The target is Regulator of ribonuclease activity A: MEYNTSELCDMYLDVVDVVEPMFSNYGGCSSFGGSISTIKCFEDNGLITDVLQEDGQGKVLLVDGGGSLRRALIDGTIAELAVSNNWEGIIVYGSVRDVDALEELDIGIQALASIPVGADGNSVGEVDIPVNFGGVTFLPGDHIYADNTGIILSPEPLDIE

The starting minibinder is: EEPERRRRIYRLFREAFRAYLEFDGSGFEELYELFLEAYREVREYEDDQIRRIFLSIIADAIENIEDPEARERLIELYDEFLA

The two are predicted to dock like this:
């Protein structure tokens, strides 16, 4: 579960897409990866909660929050839910809160920023659809690898030995 | 063969979606050919997730492409896929 995105880029440059460097690590795992599940939503985290209740082993939840920094999509309670269901990580094109709690959890979490204001919970949005941010198009079932250097995407699992 | 086919379909989706997002009003025939190539592959590939991804991409393009003739052609392809 420990990845080195720099080494993966050196080995797989022609295969991987590199996400633009706009994310910070907020979780307790600085290195994480897996196949992705996708959500598109705007200042509403109801679908995030719904999806994270599923078994997340080997999976990363990728949330296109429209880049909104006004309301946090992930909080301590939601992150605890993700840990309890074995999610490898969460990547949010948007913001998070409860960052002191997040850093204590056994999960990878990357986001654009933190803000103490919470989101709505009406489950408005879409799941399992393509999303585009950071110069990269993400399809459900792609593989993501992340560490403190960055985030990379591969259409297939990379051979890491 | 199945992993190779899935890989090719995903490559086509990525190419079509990016081309659509970068579309500036010129070169629609190239964009349309990408959608058509994806359509042909997805039609023969019986997977609900892959079908949903294709429909999501083309529906987004239909909603946001401003050229009426381009939009109409994409609508025709969308309708044909659903039939």
């Amino acid at each position: 579960m420990e990845y080195n995105t720099s080494e993966l880029c050196d080995m797989y440059l022609d295969v991987v897409d590199v996400v633009e460097p706009m994310f910070s690590n907020y979780g307790g795992c600085s290195s994480f990866g897996g196949s992705i599940s996708t959500i598109k939503c705007f200042e509403d985290n109801g679908l995030i909660t719904d999806v994270l209740q599923e078994d997340g082993q080997g999976k990363v939840l990728l949330v296109d929050g429209g880049g909104s920094l006004r309301r946090a999509l992930i909080d301590g309670t939601i992150a605890e839910l993700a840990v309890s269901n074995n999610w490898e990580g969460i990547i949010v094109y948007g913001s998070v809160r409860d960052v002191d709690a997040l850093e204590e959890l056994d999960i990878g979490i990357q986001a654009l920023a933190s803000i103490p204001v919470g989101a709505d919970g009406n489950s408005v949005g879409e799941v399992d659809i393509p999303v585009n941010f950071g110069g990269v198009t993400f399809l459900p079932g792609d593989h993501i690898y992340a560490d403190n250097t960055g985030i990379i995407l591969s259409p297939e699992p990379l051979d890491i030995e | 063969e199945e992993p190779e086919r899935r890989r090719r379909i995903y490559r086509l989706f990525r190419e079509a979606f990016r081309a659509y997002l970068e579309f500036d009003g010129s070169g629609f025939e190239e964009l349309y050919e990408l959608f058509l190539e994806a359509y042909r592959e997805v039609r023969e590939y019986e997977d609900d997730q892959i079908r949903r991804i294709f429909l999501s991409i083309i529906a987004d393009a239909i909603e946001n492409i401003e050229d009426p003739e381009a939009r109409e052609r994409l609508i025709e392809l969308y309708d044909e896929f659903l039939a």

All structures and effects on binding here are computational predictions, not measurements.

Problem: What if the binder takes four swaps, Arg6 to Trp and Phe13 to Ile in helix 1, Arg52 to Pro and Ile53 to Leu in helix 3?

Solution: This variant is expected to be a much weaker binder, and cannot be placed reliably on the target. Phe13 lay against target Leu139, and Ile53 against target Pro140. Proline may disrupt the helix, but no single swap can be blamed. The start remains the incumbent, the design to beat.

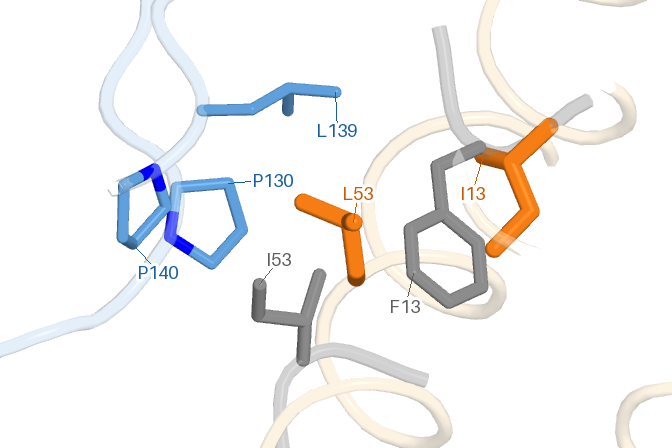
Ile53 to Leu and Phe13 to Ile near target Pro130, Leu139 and Pro140, with old side chains gray, new ones orange and target residues blue. The close-ups each come from a single predicted structure, whose polar contacts are dashed; only those that persist from model to model count as bonds in the text.

Problem: How about Arg14 to Leu and Leu21 to Met in helix 1, with Arg52 to Gln?

Solution: The calculation strongly disfavors them, finding no dependable binding position. Arg14 formed a salt bridge with target Asp142 and a hydrogen bond to the backbone of target Thr137. Leucine can make neither, a plausible but unisolated cause.

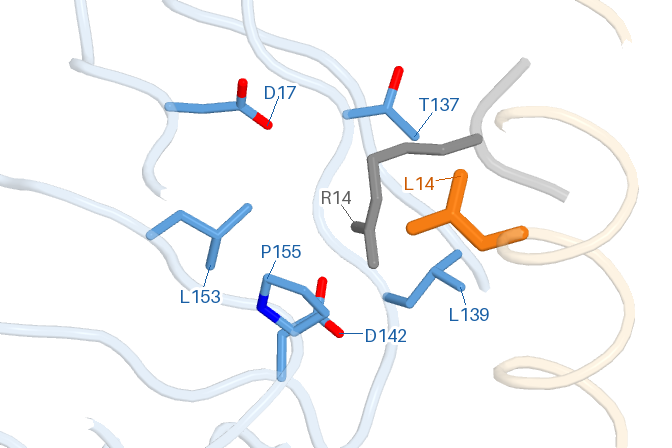
Arg14 to Leu near target Thr137, Leu139 and Asp142.

Problem: What does Arg14 to Lys do alone?

Solution: The variant is expected to be a stronger binder and becomes the incumbent. Lysine gives up the backbone hydrogen bond, but still lies along the target's Thr137 and Leu139 and pairs with Asp17 as well as Asp142. Reaching both acids may be what helps here.

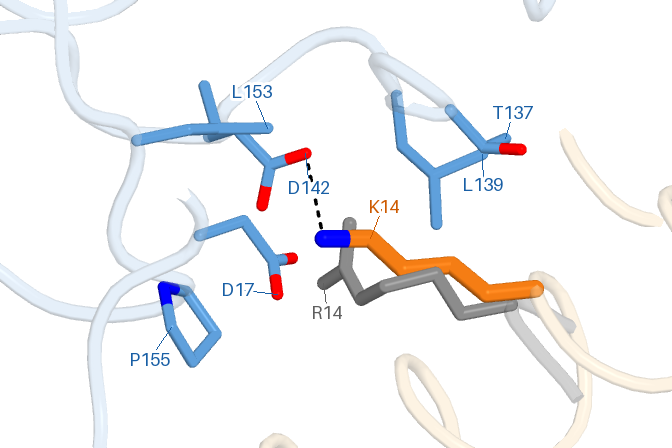
Arg14 to Lys near target Asp17, Thr137, Leu139 and Asp142.

Problem: Does Arg6 to Gln, early in helix 1, matter?

Solution: It is heavily disfavored by the calculation. Arg6 only grazed target Gly141 and glutamine makes no lasting contact, so the contacts do not explain the size of the drop.

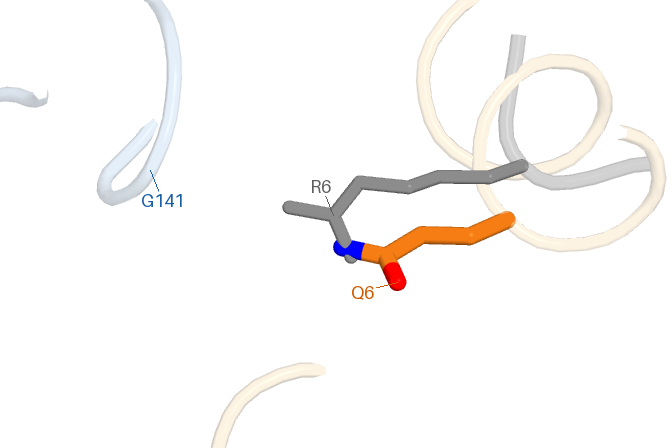
Arg6 to Gln beside target Gly141.

Problem: What follows from Arg7 to Met, Tyr10 to Ile and Phe17 to Ile in helix 1, plus Ile53 to Leu?

Solution: A far weaker binder is expected, with its placement uncertain. The swaps remove Arg7's salt bridge to target Glu156, Tyr10's hydrogen bond to the backbone of target Pro140, and the ring resting on target Pro130 and Thr137. Their costs cannot be separated.

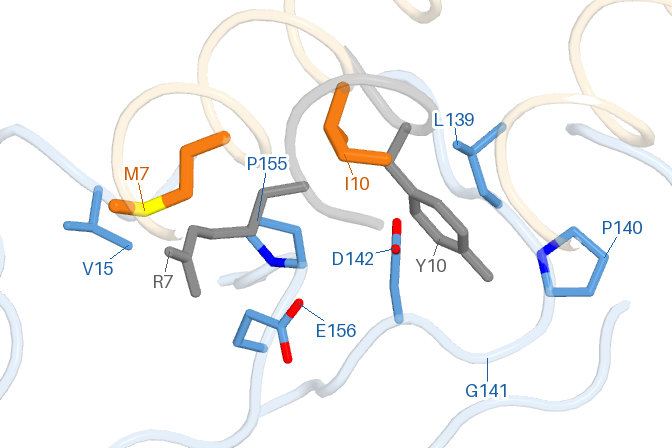
Tyr10 to Ile and Arg7 to Met near target Leu139, Pro140, Asp142 and Glu156.

Problem: What happens with Phe13 to Ala?

Solution: The calculation strongly disfavors it and settles on no reliable arrangement. Alanine is probably too small to replace the ring against target Leu139, and may also leave the binder's own helices poorly supported.

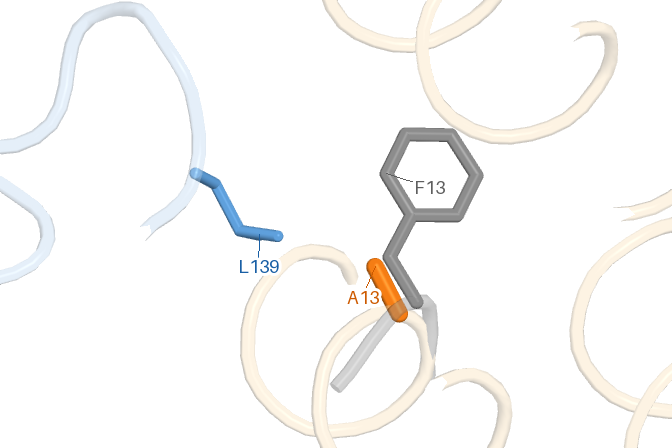
Phe13 to Ala beside target Leu139.

Problem: And Tyr10 to Arg?

Solution: This swap is favored by the calculation and carried forward. Like tyrosine, arginine touches target Leu139 and hydrogen-bonds to the Pro140 backbone, but it turns simple contact with target Asp142 into a salt bridge, the likely gain. Binder Arg18 also picks up a hydrogen bond to target Thr137.

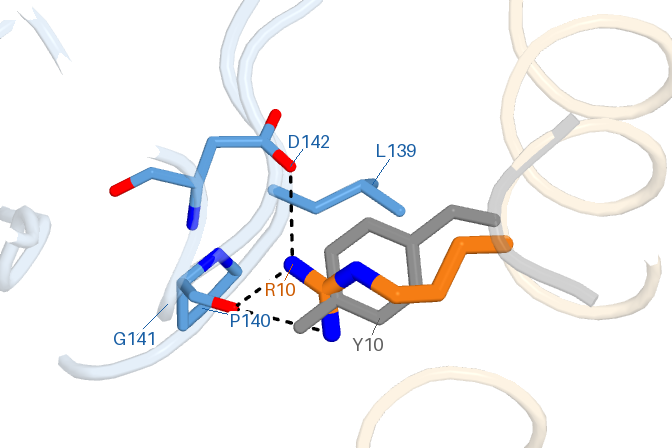
Tyr10 to Arg near target Leu139, Pro140 and Asp142.

Problem: How do Pro3 to Ala, Phe13 to Leu and Arg18 to Asp in helix 1 fare with Ser56 to Trp in helix 3?

Solution: The variant is expected to bind more strongly, and all four swaps enter the incumbent. Where serine only brushed the target's Ile129 and Pro130, tryptophan covers them and hydrogen-bonds to Glu126. Leu13 still meets target Leu139, Ala3 skims target Glu156, and Asp18 keeps the bond to target Thr137 while losing Arg18's to the Gly135 backbone. Binder Gln49 now reaches target Pro140. Tryptophan is a tempting explanation, but the credit belongs to the set.

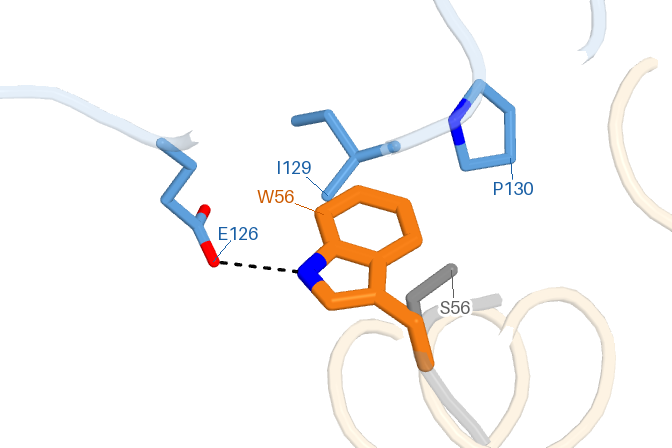
Ser56 to Trp near target Glu126, Ile129 and Pro130.

Problem: What does Lys14 to Arg do in this setting?

Solution: The calculation is about indifferent, so lysine stays. Both residues bond to the target's Thr137 backbone and Asp142, while only lysine reaches target Asp17. Its earlier advantage apparently depends on the surrounding design.

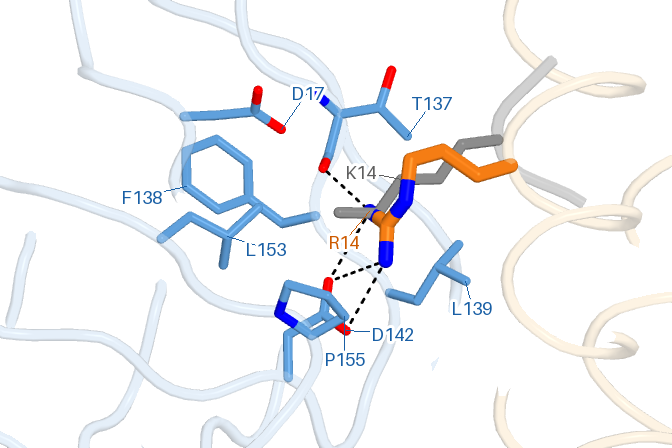
Lys14 to Arg near target Asp17, Thr137 and Asp142.

Problem: What of Ala3 to Ile, near the binder's N-terminus?

Solution: Expected binding is essentially unchanged, and alanine is kept. Isoleucine makes fuller contact with target Glu156, but a hydrocarbon side chain probably earns little against a charged one.

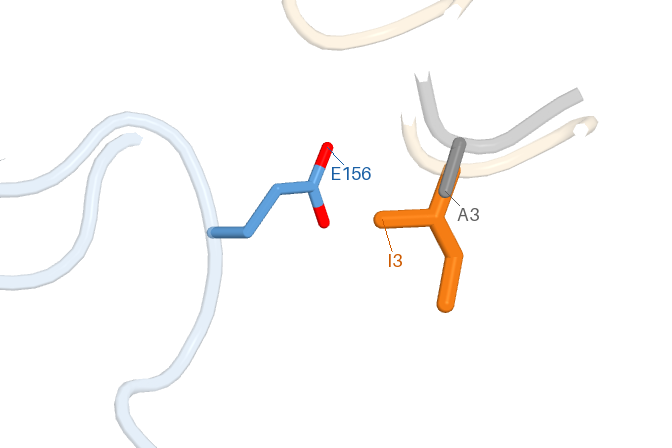
Ala3 to Ile beside target Glu156.

Problem: Suppose Arg10 to Ala and Asp18 to Gln are combined with Gln49 to Met and Trp56 to His in helix 3?

Solution: The result is expected to be a much weaker binder. Gln18 and Met49 preserve their predecessors' contacts. Ala10, however, loses the links to target Asp142 and Pro140, and His56 loses target Glu126, making these two the likelier causes.

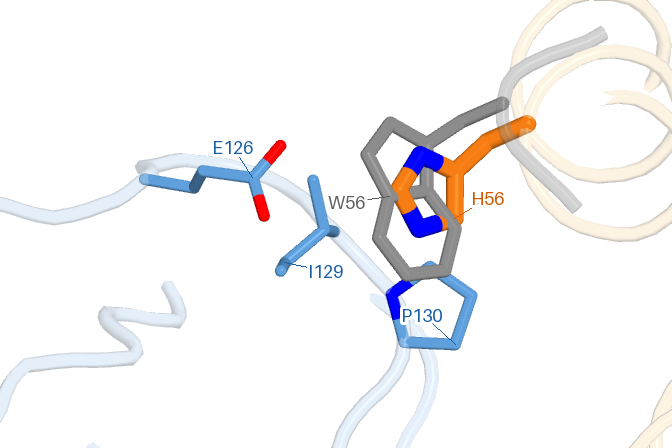
Trp56 to His near target Glu126, Ile129 and Pro130.

Problem: What comes of Arg11 to Asn, Lys14 to Arg and Phe17 to Tyr, all in helix 1?

Solution: The calculation favors this variant, which becomes the incumbent. Arg14 now matches lysine's contacts, including target Asp17, and Tyr17 sits on target Pro130 and Thr137 as phenylalanine did. Asn11 lightly touches target Pro155, while binder Arg10 extends onto target Gly141 and Pro155. A closer fit there may help, though no swap can claim it alone.

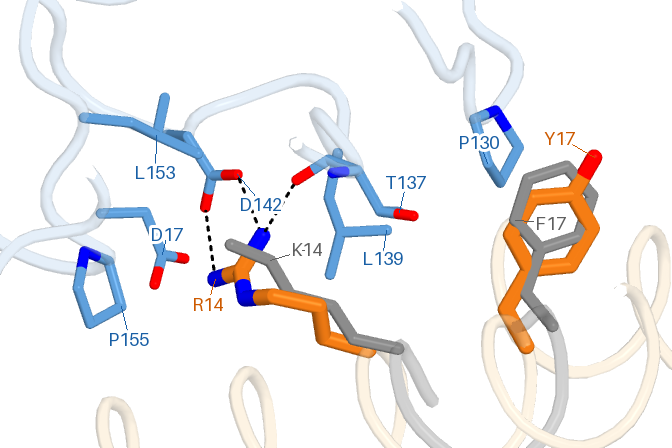
Lys14 to Arg and Phe17 to Tyr near target Asp17, Pro130, Thr137 and Asp142.

Problem: What if the charge is reversed with Arg7 to Glu?

Solution: A weaker binder is expected. Either residue touches target Pro155, but binder Arg6 loses its salt bridge to target Glu156, and Arg10 leaves Pro155. The new acid may repel Glu156 and unsettle its neighbors.

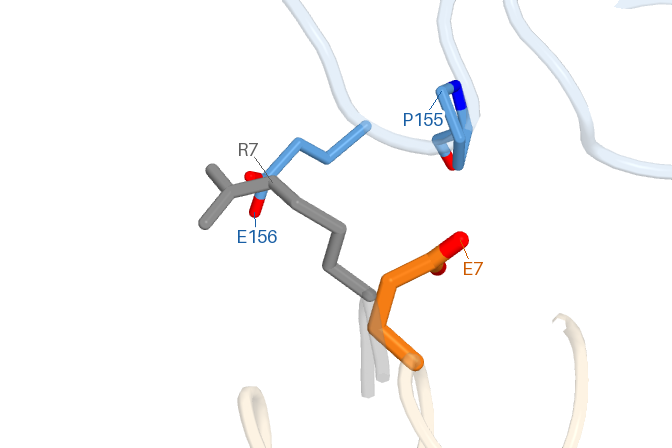
Arg7 to Glu near target Pro155 and Glu156.

Problem: How does Trp56 to Phe compare?

Solution: It is disfavored by the calculation. Phenylalanine still covers the target's Ile129 and Pro130 but has no ring NH to donate to Glu126, suggesting that this hydrogen bond matters. The salt bridge to target Glu156 also passes from binder Arg6 to Arg7.

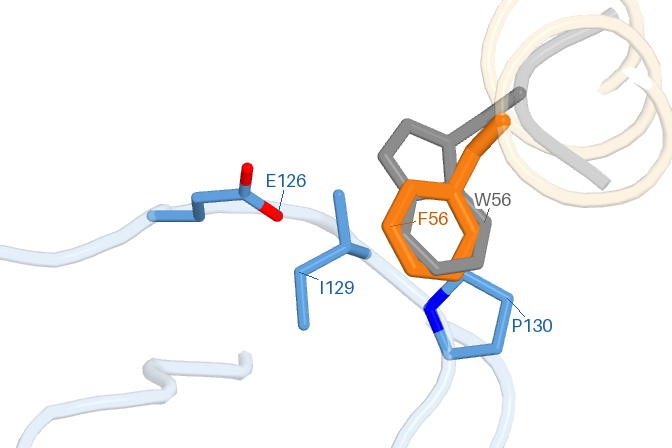
Trp56 to Phe near target Glu126, Ile129 and Pro130.

Problem: Where do Arg7 to Tyr, Arg10 to His and Leu13 to Ile lead?

Solution: They are expected to give a far weaker binder. Tyr7 lies against target Glu156 and Pro157, and Ile13 meets target Leu139 more fully, but His10 offers target Asp142 only a hydrogen bond. The salt bridges from binder Arg6 to target Glu156 and Arg14 to target Asp17 also vanish. Lost charge pairing probably outweighs the added packing.

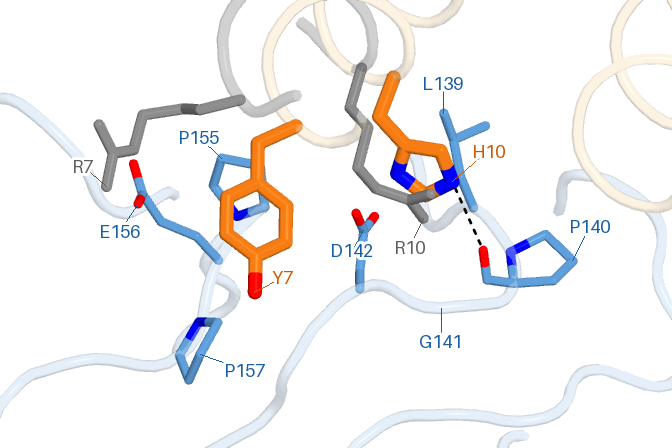
Arg10 to His and Arg7 to Tyr near target Asp142, Glu156 and Pro157.

Problem: What about Arg10 to Gln alone?

Solution: The calculation disfavors it. Glutamine keeps target Leu139 and the Pro140 backbone bond, but releases target Gly141 and Pro155 and reduces the Asp142 salt bridge to a hydrogen bond. Binder Arg14 also loses target Asp17. As with Tyr10 to Arg, positive charge appears valuable here.

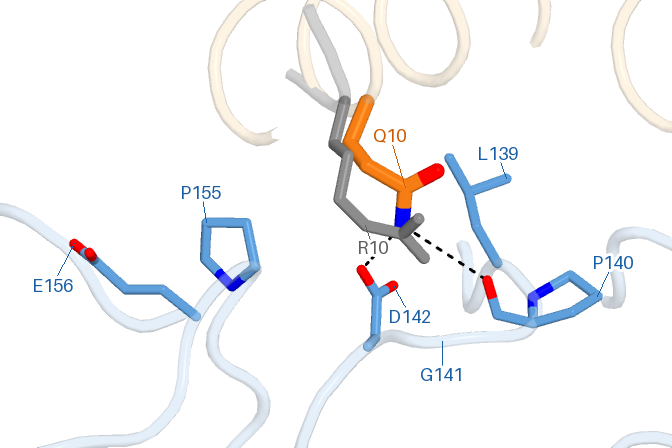
Arg10 to Gln near target Leu139, Pro140, Asp142 and Pro155.

Problem: What is the effect of Tyr17 to Leu?

Solution: The variant is expected to be a much weaker binder. Leucine still touches target Pro130 and Thr137, yet elsewhere binder Arg10 loses target Pro155, Arg14 loses target Asp17, and Ile57 loses target Pro130. A broad aromatic ring may be needed to seat both helices.

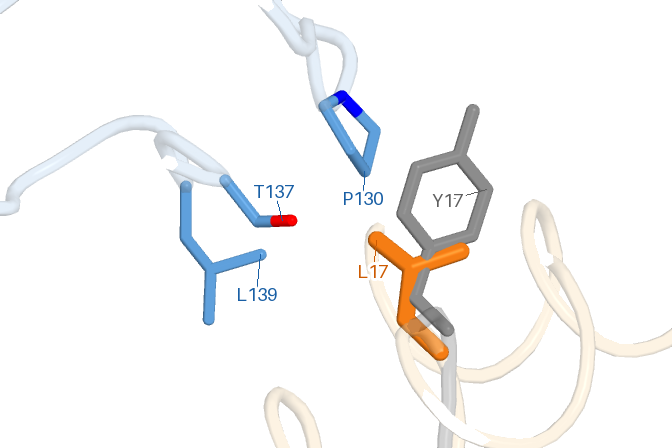
Tyr17 to Leu near target Pro130, Thr137 and Leu139.

The best design overall is the incumbent formed by Arg11 to Asn, Lys14 to Arg and Phe17 to Tyr, which also carries Ala3, Arg10, Leu13, Asp18 and Trp56. It has a confidently modelled interface and is expected to be a far stronger binder than the start: EEAERRRRIRNLLREAYDAYLEFDGSGFEELYELFLEAYREVREYEDDQIRRIFLWIIADAIENIEDPEARERLIELYDEFLA

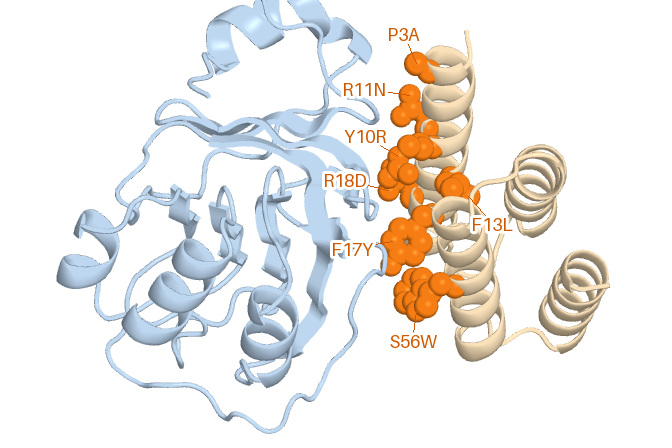
The final complex, with the target pale blue, the binder pale orange and side chains that differ from the start as orange spheres.

Against this target, the predictions favor long, positive side chains along helix 1: arginine at binder position 10 for target Asp142 and the Pro140 backbone, arginine or lysine at 14 for target Asp17 and Asp142, and arginines at 6 and 7 near target Glu156 and Pro155. They favor an aromatic ring at 17 over target Pro130 and Thr137, and a sizeable hydrophobic residue, phenylalanine or leucine, at 13 beside target Leu139.

In helix 3, they favor tryptophan at 56, which both covers target Ile129 and Pro130 and bonds to target Glu126. Binder Gln49, Ile53 and Ile57 complete the contact with target Pro130 and Pro140, while Asp18 and Leu21 in helix 1 meet target Thr137 and Asn132, though none of these is tested alone. The predictions argue against neutralizing position 6 or 10, placing an acid at 7, shrinking 13 to alanine, and giving up the ring at 17 or the hydrogen-bond donor at 56.